Target, a DNA-binding transcriptional regulator (XRE-family HTH domain) from Gammaproteobacteria: MTAEQFKKARLVLGYDQKQMGAALGWAGDRQVSKLETGKGNITVQTALAVECLLRRVGDDVGWLSDEVDL

Starting binder, a nanobody: QVQLVESGGALVQPGGSLRLSCAASGFTLDPSAIRWYRQAPGKEREWVAGMLTELNPESYEDSVKGRFTISRDDARNTVYLQMNSLKPEDTAVYYCNVGHYYSYWGQGTQVTVSS

Structure prediction before any mutation:
Amino acid sequence: MTAEQFKKARLVLGYDQKQMGAALGWAGDRQVSKLETGKGNITVQTALAVECLLRRVGDDVGWLSDEVDL
Amino acid sequence: QVQLVESGGALVQPGGSLRLSCAASGFTLDPSAIRWYRQAPGKEREWVAGMLTELNPESYEDSVKGRFTISRDDARNTVYLQMNSLKPEDTAVYYCNVGHYYSYWGQGTQVTVSS
Repeated sequence: MTAEQFKKARLVLGYDQKQMGAALGWAGDRQVSKLETGKGNITVQTALAVECLLRRVGDDVGWLSDEVDL
Repeated sequence: QVQLVESGGALVQPGGSLRLSCAASGFTLDPSAIRWYRQAPGKEREWVAGMLTELNPESYEDSVKGRFTISRDDARNTVYLQMNSLKPEDTAVYYCNVGHYYSYWGQGTQVTVSS
């Protein structure tokens, strides 16, 4: 999962960075900001959690599986 | 009973314009997130546009930026998608999607862009 894909996921969900952080079990928006600007590593656990959130709103997540090896 | 009903899909020529509507019943759009998706034949549904409810920020898929505009009228409980400069590649069934944690889908409206 790329920083661009992570940001797109947040936009699709309709979250601000604080809401995205809360949805991922984080205290605030700092980690979300780091991941979206490429200043952190998107772990496999984080990528799976984001995919779960997208699937719950009915996104088919085809745009994640078409992305070449993170 | 919760329902979303899309309308306004038509056959148009390249360069034409359409306005899609999505009427919600059985619930209030505010404070829900609103989204438009589209599905071309033989393809997966793709996100096109979304709108956050509180700050009214819009977001768009790159291929539609500057051509499509998402909006809402909370008094009419309705979501809109204004589509300008339509291309054959925009041919799809367009779906409204509303919700934060769980969402509701409309039935879709067919848009065909062909000469």

Residues are numbered sequentially along each chain, not by an antibody scheme. All structures and binding effects here came from computation, not experiment.

The site joined two stretches of the target: a helix ending in Leu11, Val12 and Leu13 before a loop at Gly14, and another ending in Arg56 and Val57 before a loop at Gly58. The binder's Arg35, in CDR1, touched both. CDR2 lay along the first and CDR3 along the second. In the binder's framework, Tyr37 hydrogen-bonded to target Asp59, Arg45 formed a salt bridge with target Asp60, and Trp47 rested on target Lys8 and Val12. Each variant was made from, and compared with, the best design so far, called the incumbent.

The first variant combined Ser59Leu and Tyr101Lys. Ser59 had rested on target Leu11, while Tyr101 lay against target Arg56 and hydrogen-bonded to it. Predictions suggested much poorer binding, and no reliable complex emerged. Lysine beside arginine may have been repelled, though either mutation could have been responsible.

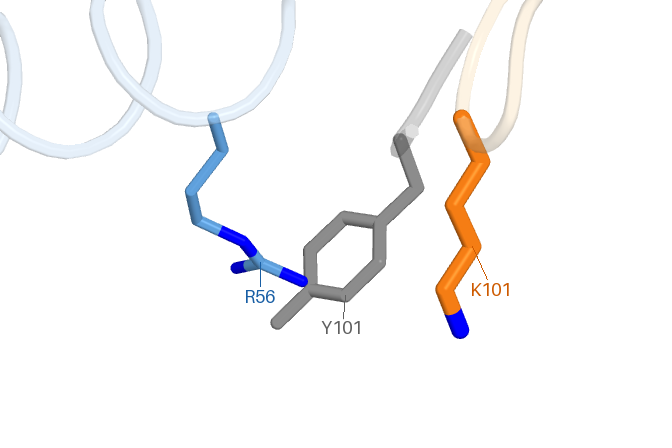
Tyr101Lys beside target Arg56, with the old side chain gray, the new one orange and the target blue. The close-ups each come from a single predicted structure, whose polar contacts are dashed; some don't hold up in repeat predictions, and the text doesn't count them.

Tyr101Gln and Tyr102His replaced both CDR3 tyrosines near target Arg56, which Tyr102 only grazed. Carrying them, the binder was predicted to bind far worse and could not be placed with confidence. Glutamine can hydrogen-bond, but offers no aromatic face for an arginine to lie against.

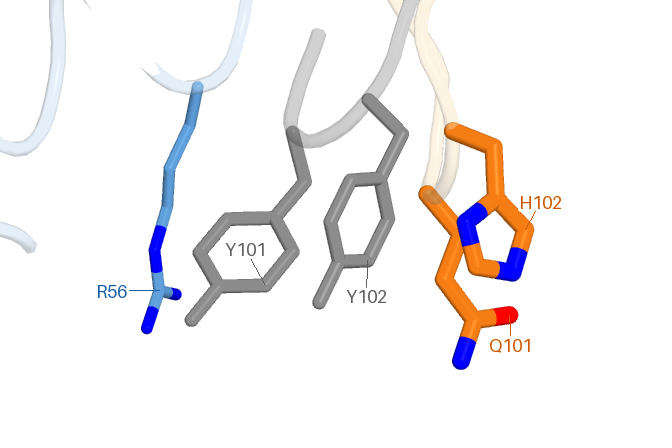
Tyr101Gln and Tyr102His near target Arg56, overlaid on the incumbent's pose.

Arg35Ser came with Tyr101Asp. Arg35 had hydrogen-bonded to the backbone of target Val12 and Leu13 and pressed against target Leu13 and Val57. If tested, this variant would be expected to fall far behind the incumbent. Its binding mode was unresolved, so any attraction between aspartate and target Arg56 apparently could not offset the losses.

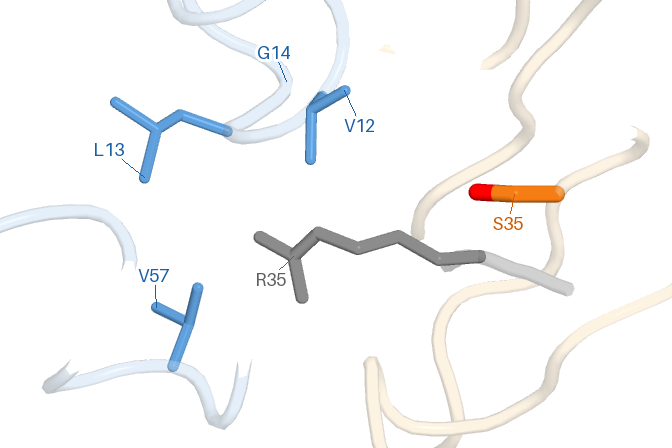
Arg35Ser with target Val12, Leu13, Gly14 and Val57.

Arg35Thr was paired with Leu52Ile, where leucine had covered target Gly14. Predicted affinity declined steeply, leaving no trustworthy pose. Threonine was probably too short to reach the backbone that arginine had held.

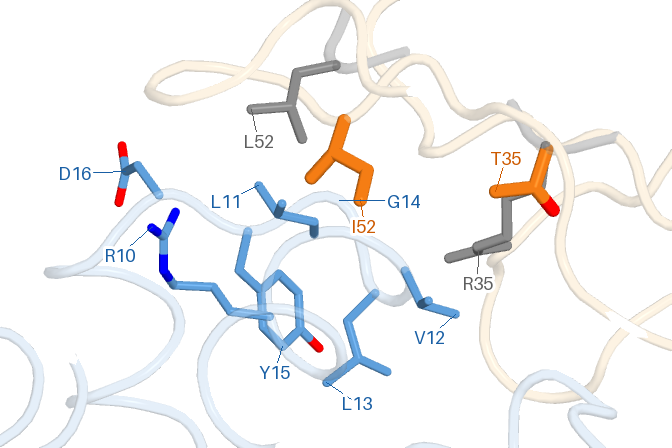
Arg35Thr and Leu52Ile along target residues Arg10 to Asp16, overlaid on the incumbent's pose.

Arg35Tyr and Tyr102Asp changed that same arginine and the tyrosine skimming target Arg56. Together they appeared to disfavor binding strongly, and the modelled placement was uncertain. Tyrosine has size, but its single hydroxyl may substitute poorly for arginine's several hydrogen-bond donors.

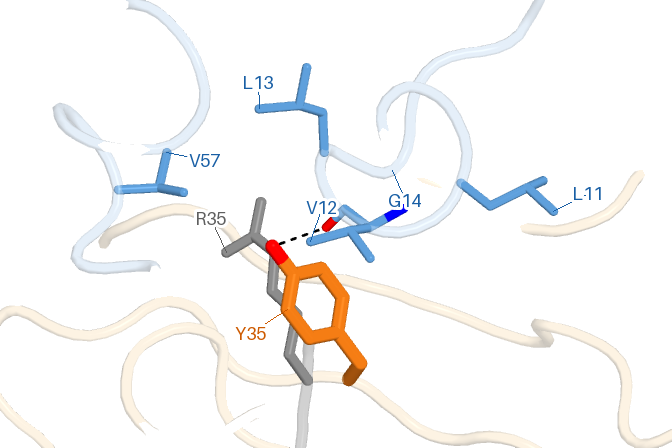
Arg35Tyr facing target Leu11 to Gly14 and Val57.

Leu29Ile altered a residue without lasting target contact, while Leu52Asn replaced the leucine over target Gly14. For predicted binding the pair was beneficial, and it became the incumbent. Ile29 stayed clear of the target, and Asn52 merely brushed target Gly14 and Gln19. An amide might suit this polar spot, but the contacts did not explain the gain.

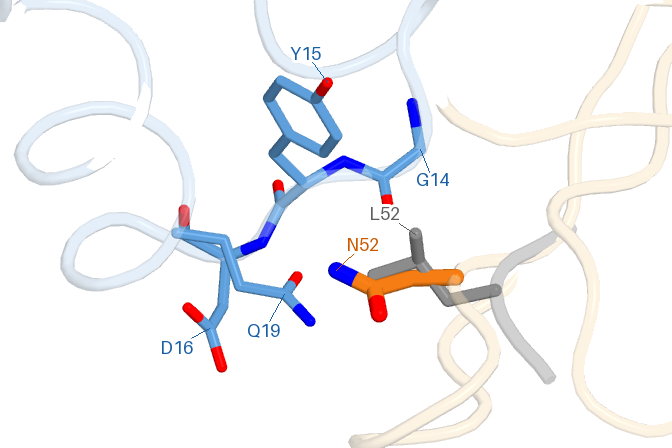
Leu52Asn near target Gly14, Tyr15, Asp16 and Gln19.

Asn97Leu, made alone, replaced a CDR3 residue that hydrogen-bonded to the backbone of target Val57. The computation pointed to much poorer binding, with no credible complex. Leucine resembles asparagine in size but has no polar atoms in its side chain, so it likely left that backbone group without a partner.

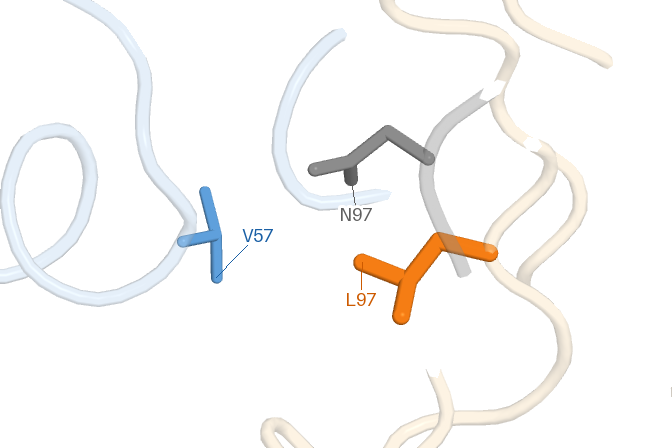
Asn97Leu beside target Val57.

Arg35Tyr returned with Ser103Val. Ser103 had touched target Val57 and hydrogen-bonded to its backbone, and Arg35 now also leaned on target Val12. With both mutations, the binder was expected to bind far worse, and its position was undetermined. Backbone bonds to both target stretches may have been lost at once.

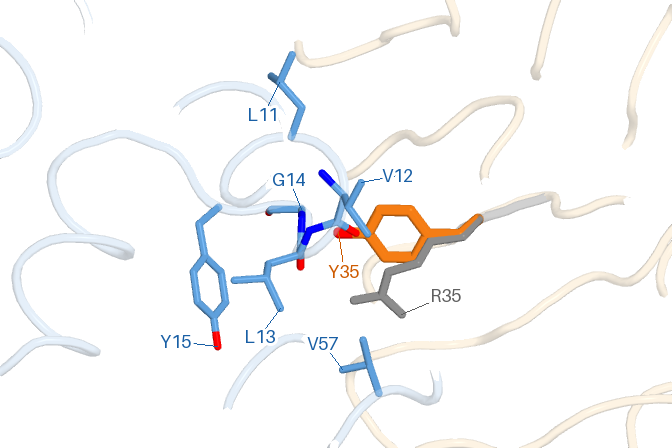
Arg35Tyr with target Leu11 to Tyr15 and Val57, overlaid on the incumbent's pose.

Arg35Leu accompanied Tyr102Gln, whose tyrosine rested on target Arg56 in this incumbent. The variant was forecast to finish well behind, without a dependable pose. Leucine might mimic arginine's nonpolar stem, but not its bonding tip.

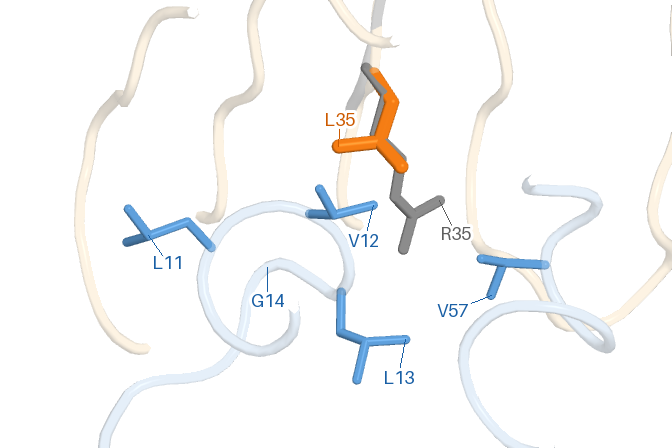
Arg35Leu with target Leu11 to Gly14 and Val57, overlaid on the incumbent's pose.

Arg35Asn and Ser103Asn put amides in place of two residues bonded to target backbone. Computed affinity dropped sharply, and no convincing arrangement was found. Polarity alone seemed insufficient, perhaps because hydrogen bonds also demand the proper reach and angle.

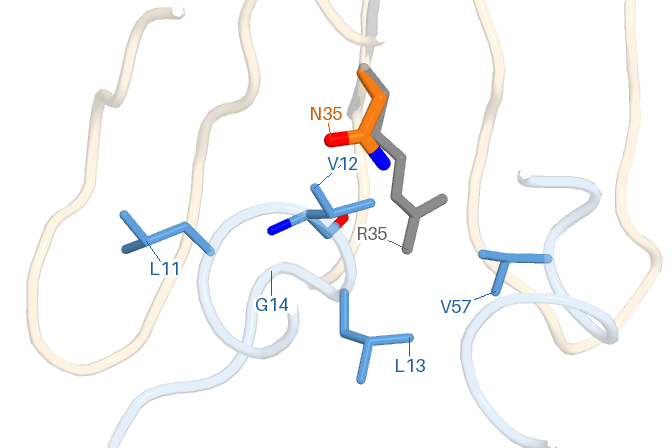
Arg35Asn with target Leu11 to Gly14 and Val57, overlaid on the incumbent's pose.

Pro57Phe came with His100Tyr. The binder's Pro57, in CDR2, had no persistent target contact, and His100 lightly touched target Leu13, Tyr15 and Val57. Taken together, the mutations appeared to favor binding in the model, and both were kept. Phe57 spread over target Gly14, Tyr15 and Asp16, while Tyr100 made a backbone hydrogen bond with target Tyr15. Glycine leaves a loop's backbone exposed, which plausibly suited a flat ring, though either mutation could have supplied the gain.

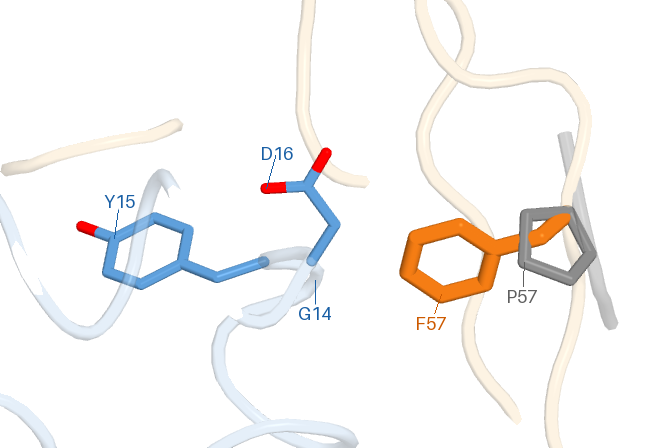
Pro57Phe against target Gly14, Tyr15 and Asp16.

Arg35Gln and Tyr102Leu replaced the arginine bridging both target stretches and the ring on target Arg56. Their predicted effect was very harmful, and no pose could be trusted. Glutamine reaches farther than asparagine, but probably still fell short of arginine.

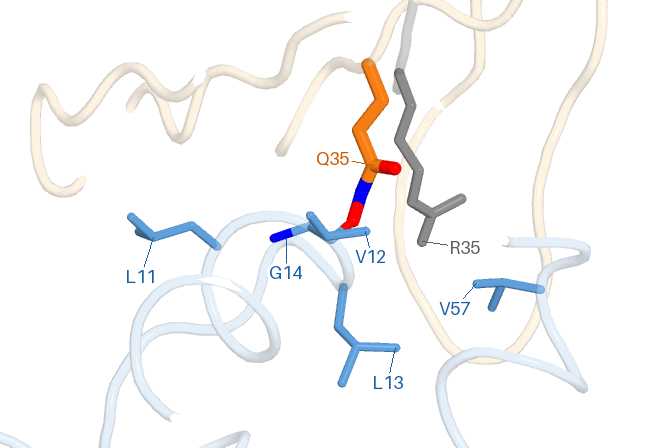
Arg35Gln facing target Leu11 to Gly14 and Val57.

Arg35Lys kept the positive charge near target Val12 and Leu13, while Ser59Gly removed the side chain touching target Leu11. Modelling suggested much poorer binding and gave no settled complex. Lysine lacks arginine's flat, forked tip, so charge may not have been enough, although glycine could also have loosened the binder.

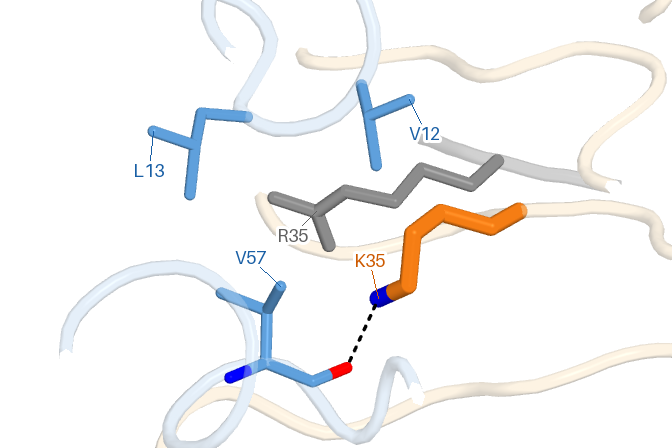
Arg35Lys with target Val12, Leu13 and Val57.

Ala33Val and Ile34Met lay in CDR1, where Ala33 grazed target Leu13 and Gly14 and Ile34 had no steady contact. Carrying them, the binder was predicted to bind better and became the incumbent. Val33 settled on target Gly14, while Met34 stayed off the interface. Ser59 gained a hydrogen bond to target Leu11's backbone, and Tyr100 packed against target Tyr15. Meanwhile Arg35, Phe57 and Tyr102 lost packing against target Val12, Tyr15 and Arg56, respectively. The gain may have reflected a reseating of the whole interface.

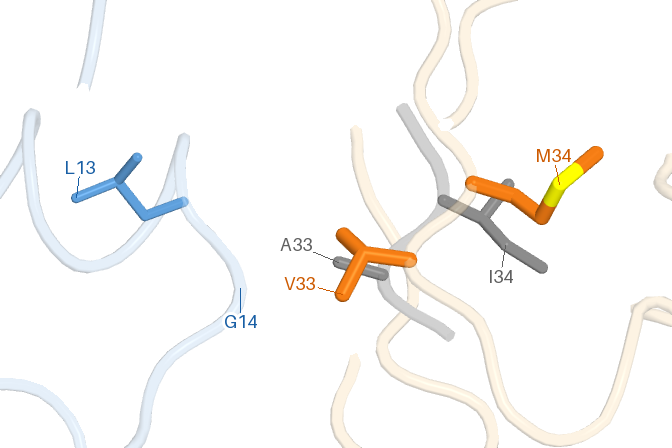
Ala33Val and Ile34Met near target Leu13 and Gly14.

Val33Tyr and Tyr102Asn changed the valine on target Gly14 and a tyrosine now only skirting target Arg56. If tested, this variant would be expected to come out about level, so the incumbent stayed. Tyr33 covered target Gly14 and Tyr15, and Asn102 remained marginal. Asn52 gained contact with target Gly14 and a hydrogen bond to target Gln19. More contacts did not mean better predicted binding. The result also hinted that Tyr102 was dispensable, unless opposing effects cancelled.

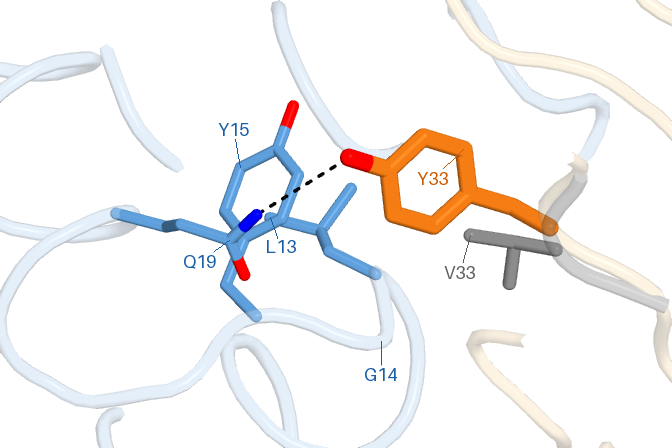
Val33Tyr with target Leu13, Gly14, Tyr15 and Gln19.

Val33His and Phe57Tyr altered two residues resting on target Gly14, with Phe57 also on target Leu11. Predicted affinity fell greatly. His33 only brushed target Leu13 and Tyr15, whereas Tyr57 kept the ring's contacts and Ser103 regained its bond to target Val57's backbone. Added polarity may have been costly here, but the contacts hardly accounted for so large a drop.

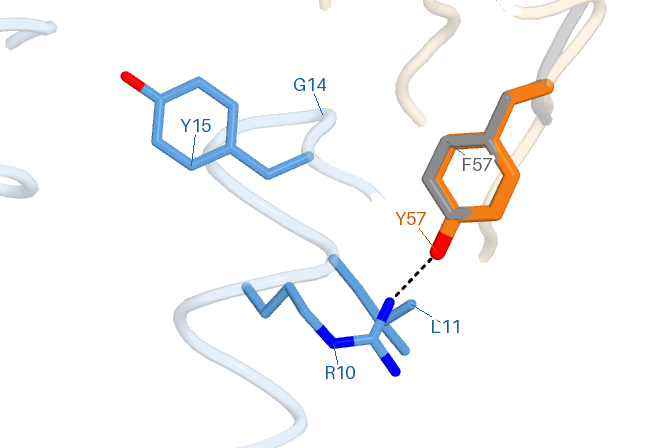
Phe57Tyr with target Arg10, Leu11, Gly14 and Tyr15.

Leu55Asn replaced a CDR2 leucine lying against target Asp16. Taken on its own, it appeared to favor computed binding and was carried forward. Asn55 hydrogen-bonded to target Asp16 and Gln19, probably suiting these polar residues better than a hydrocarbon had. Asn52 closed onto target Gly14 and Phe57 onto target Tyr15 and Asp16, while Val33 and Tyr100 lost their packing.

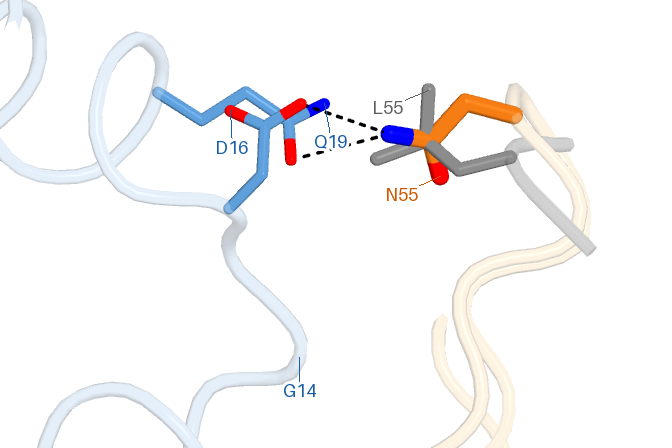
Leu55Asn with target Gly14, Asp16 and Gln19.

Asn55Asp changed the amide bonded to target Asp16 and Gln19 into a carboxylate. For predicted binding it was severely harmful. Both hydrogen bonds disappeared, as did the packing of Asn52 on target Gly14 and Phe57 on target Asp16. With shape nearly unchanged, the likely causes were the lost donor and a negative charge placed beside target Asp16.

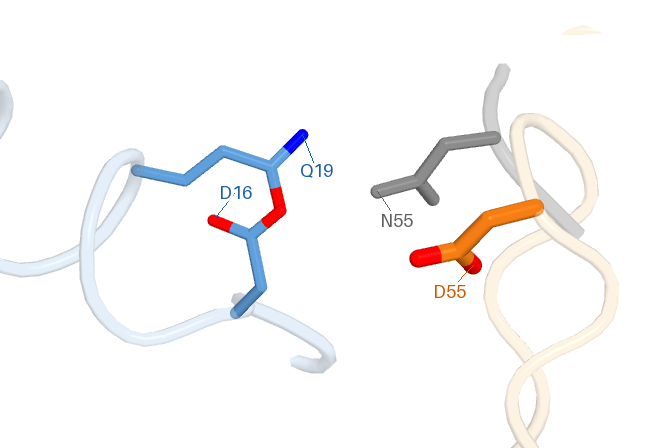
Asn55Asp beside target Asp16 and Gln19.

The best design therefore carried Leu29Ile, Ala33Val, Ile34Met, Leu52Asn, Leu55Asn, Pro57Phe and His100Tyr. It was predicted to bind far better than the start, with a confidently modelled interface.

Final binder: QVQLVESGGALVQPGGSLRLSCAASGFTIDPSVMRWYRQAPGKEREWVAGMNTENNFESYEDSVKGRFTISRDDARNTVYLQMNSLKPEDTAVYYCNVGYYYSYWGQGTQVTVSS

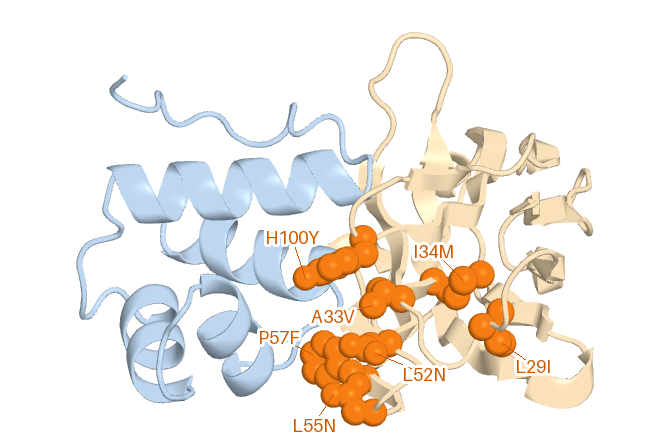
The final complex, with the target pale blue, the binder pale orange and side chains differing from the start as orange spheres.

The predictions favored a binder that satisfied the target's backbone where its helices ended. Arg35 bonded to target Val12 and Leu13, and Asn97 to target Val57. Every variant lacking Arg35 fared far worse, although each carried a second mutation, whereas Asn97's importance was shown in isolation. Tyr101 on target Arg56, Ser103 on target Val57 and Ser59 on target Leu11 also seemed worth keeping, on evidence from paired mutations only. The framework's Tyr37, Trp47 and Trp105 supported the interface but were never varied.

Along target Gly14 to Gln19, the predictions favored phenylalanine at binder position 57 and neutral amides at 52 and 55, with Asn55 the best established. They argued against replacing the binder's backbone-bonding side chains with shorter or nonpolar ones, and against putting a negative charge beside target Asp16.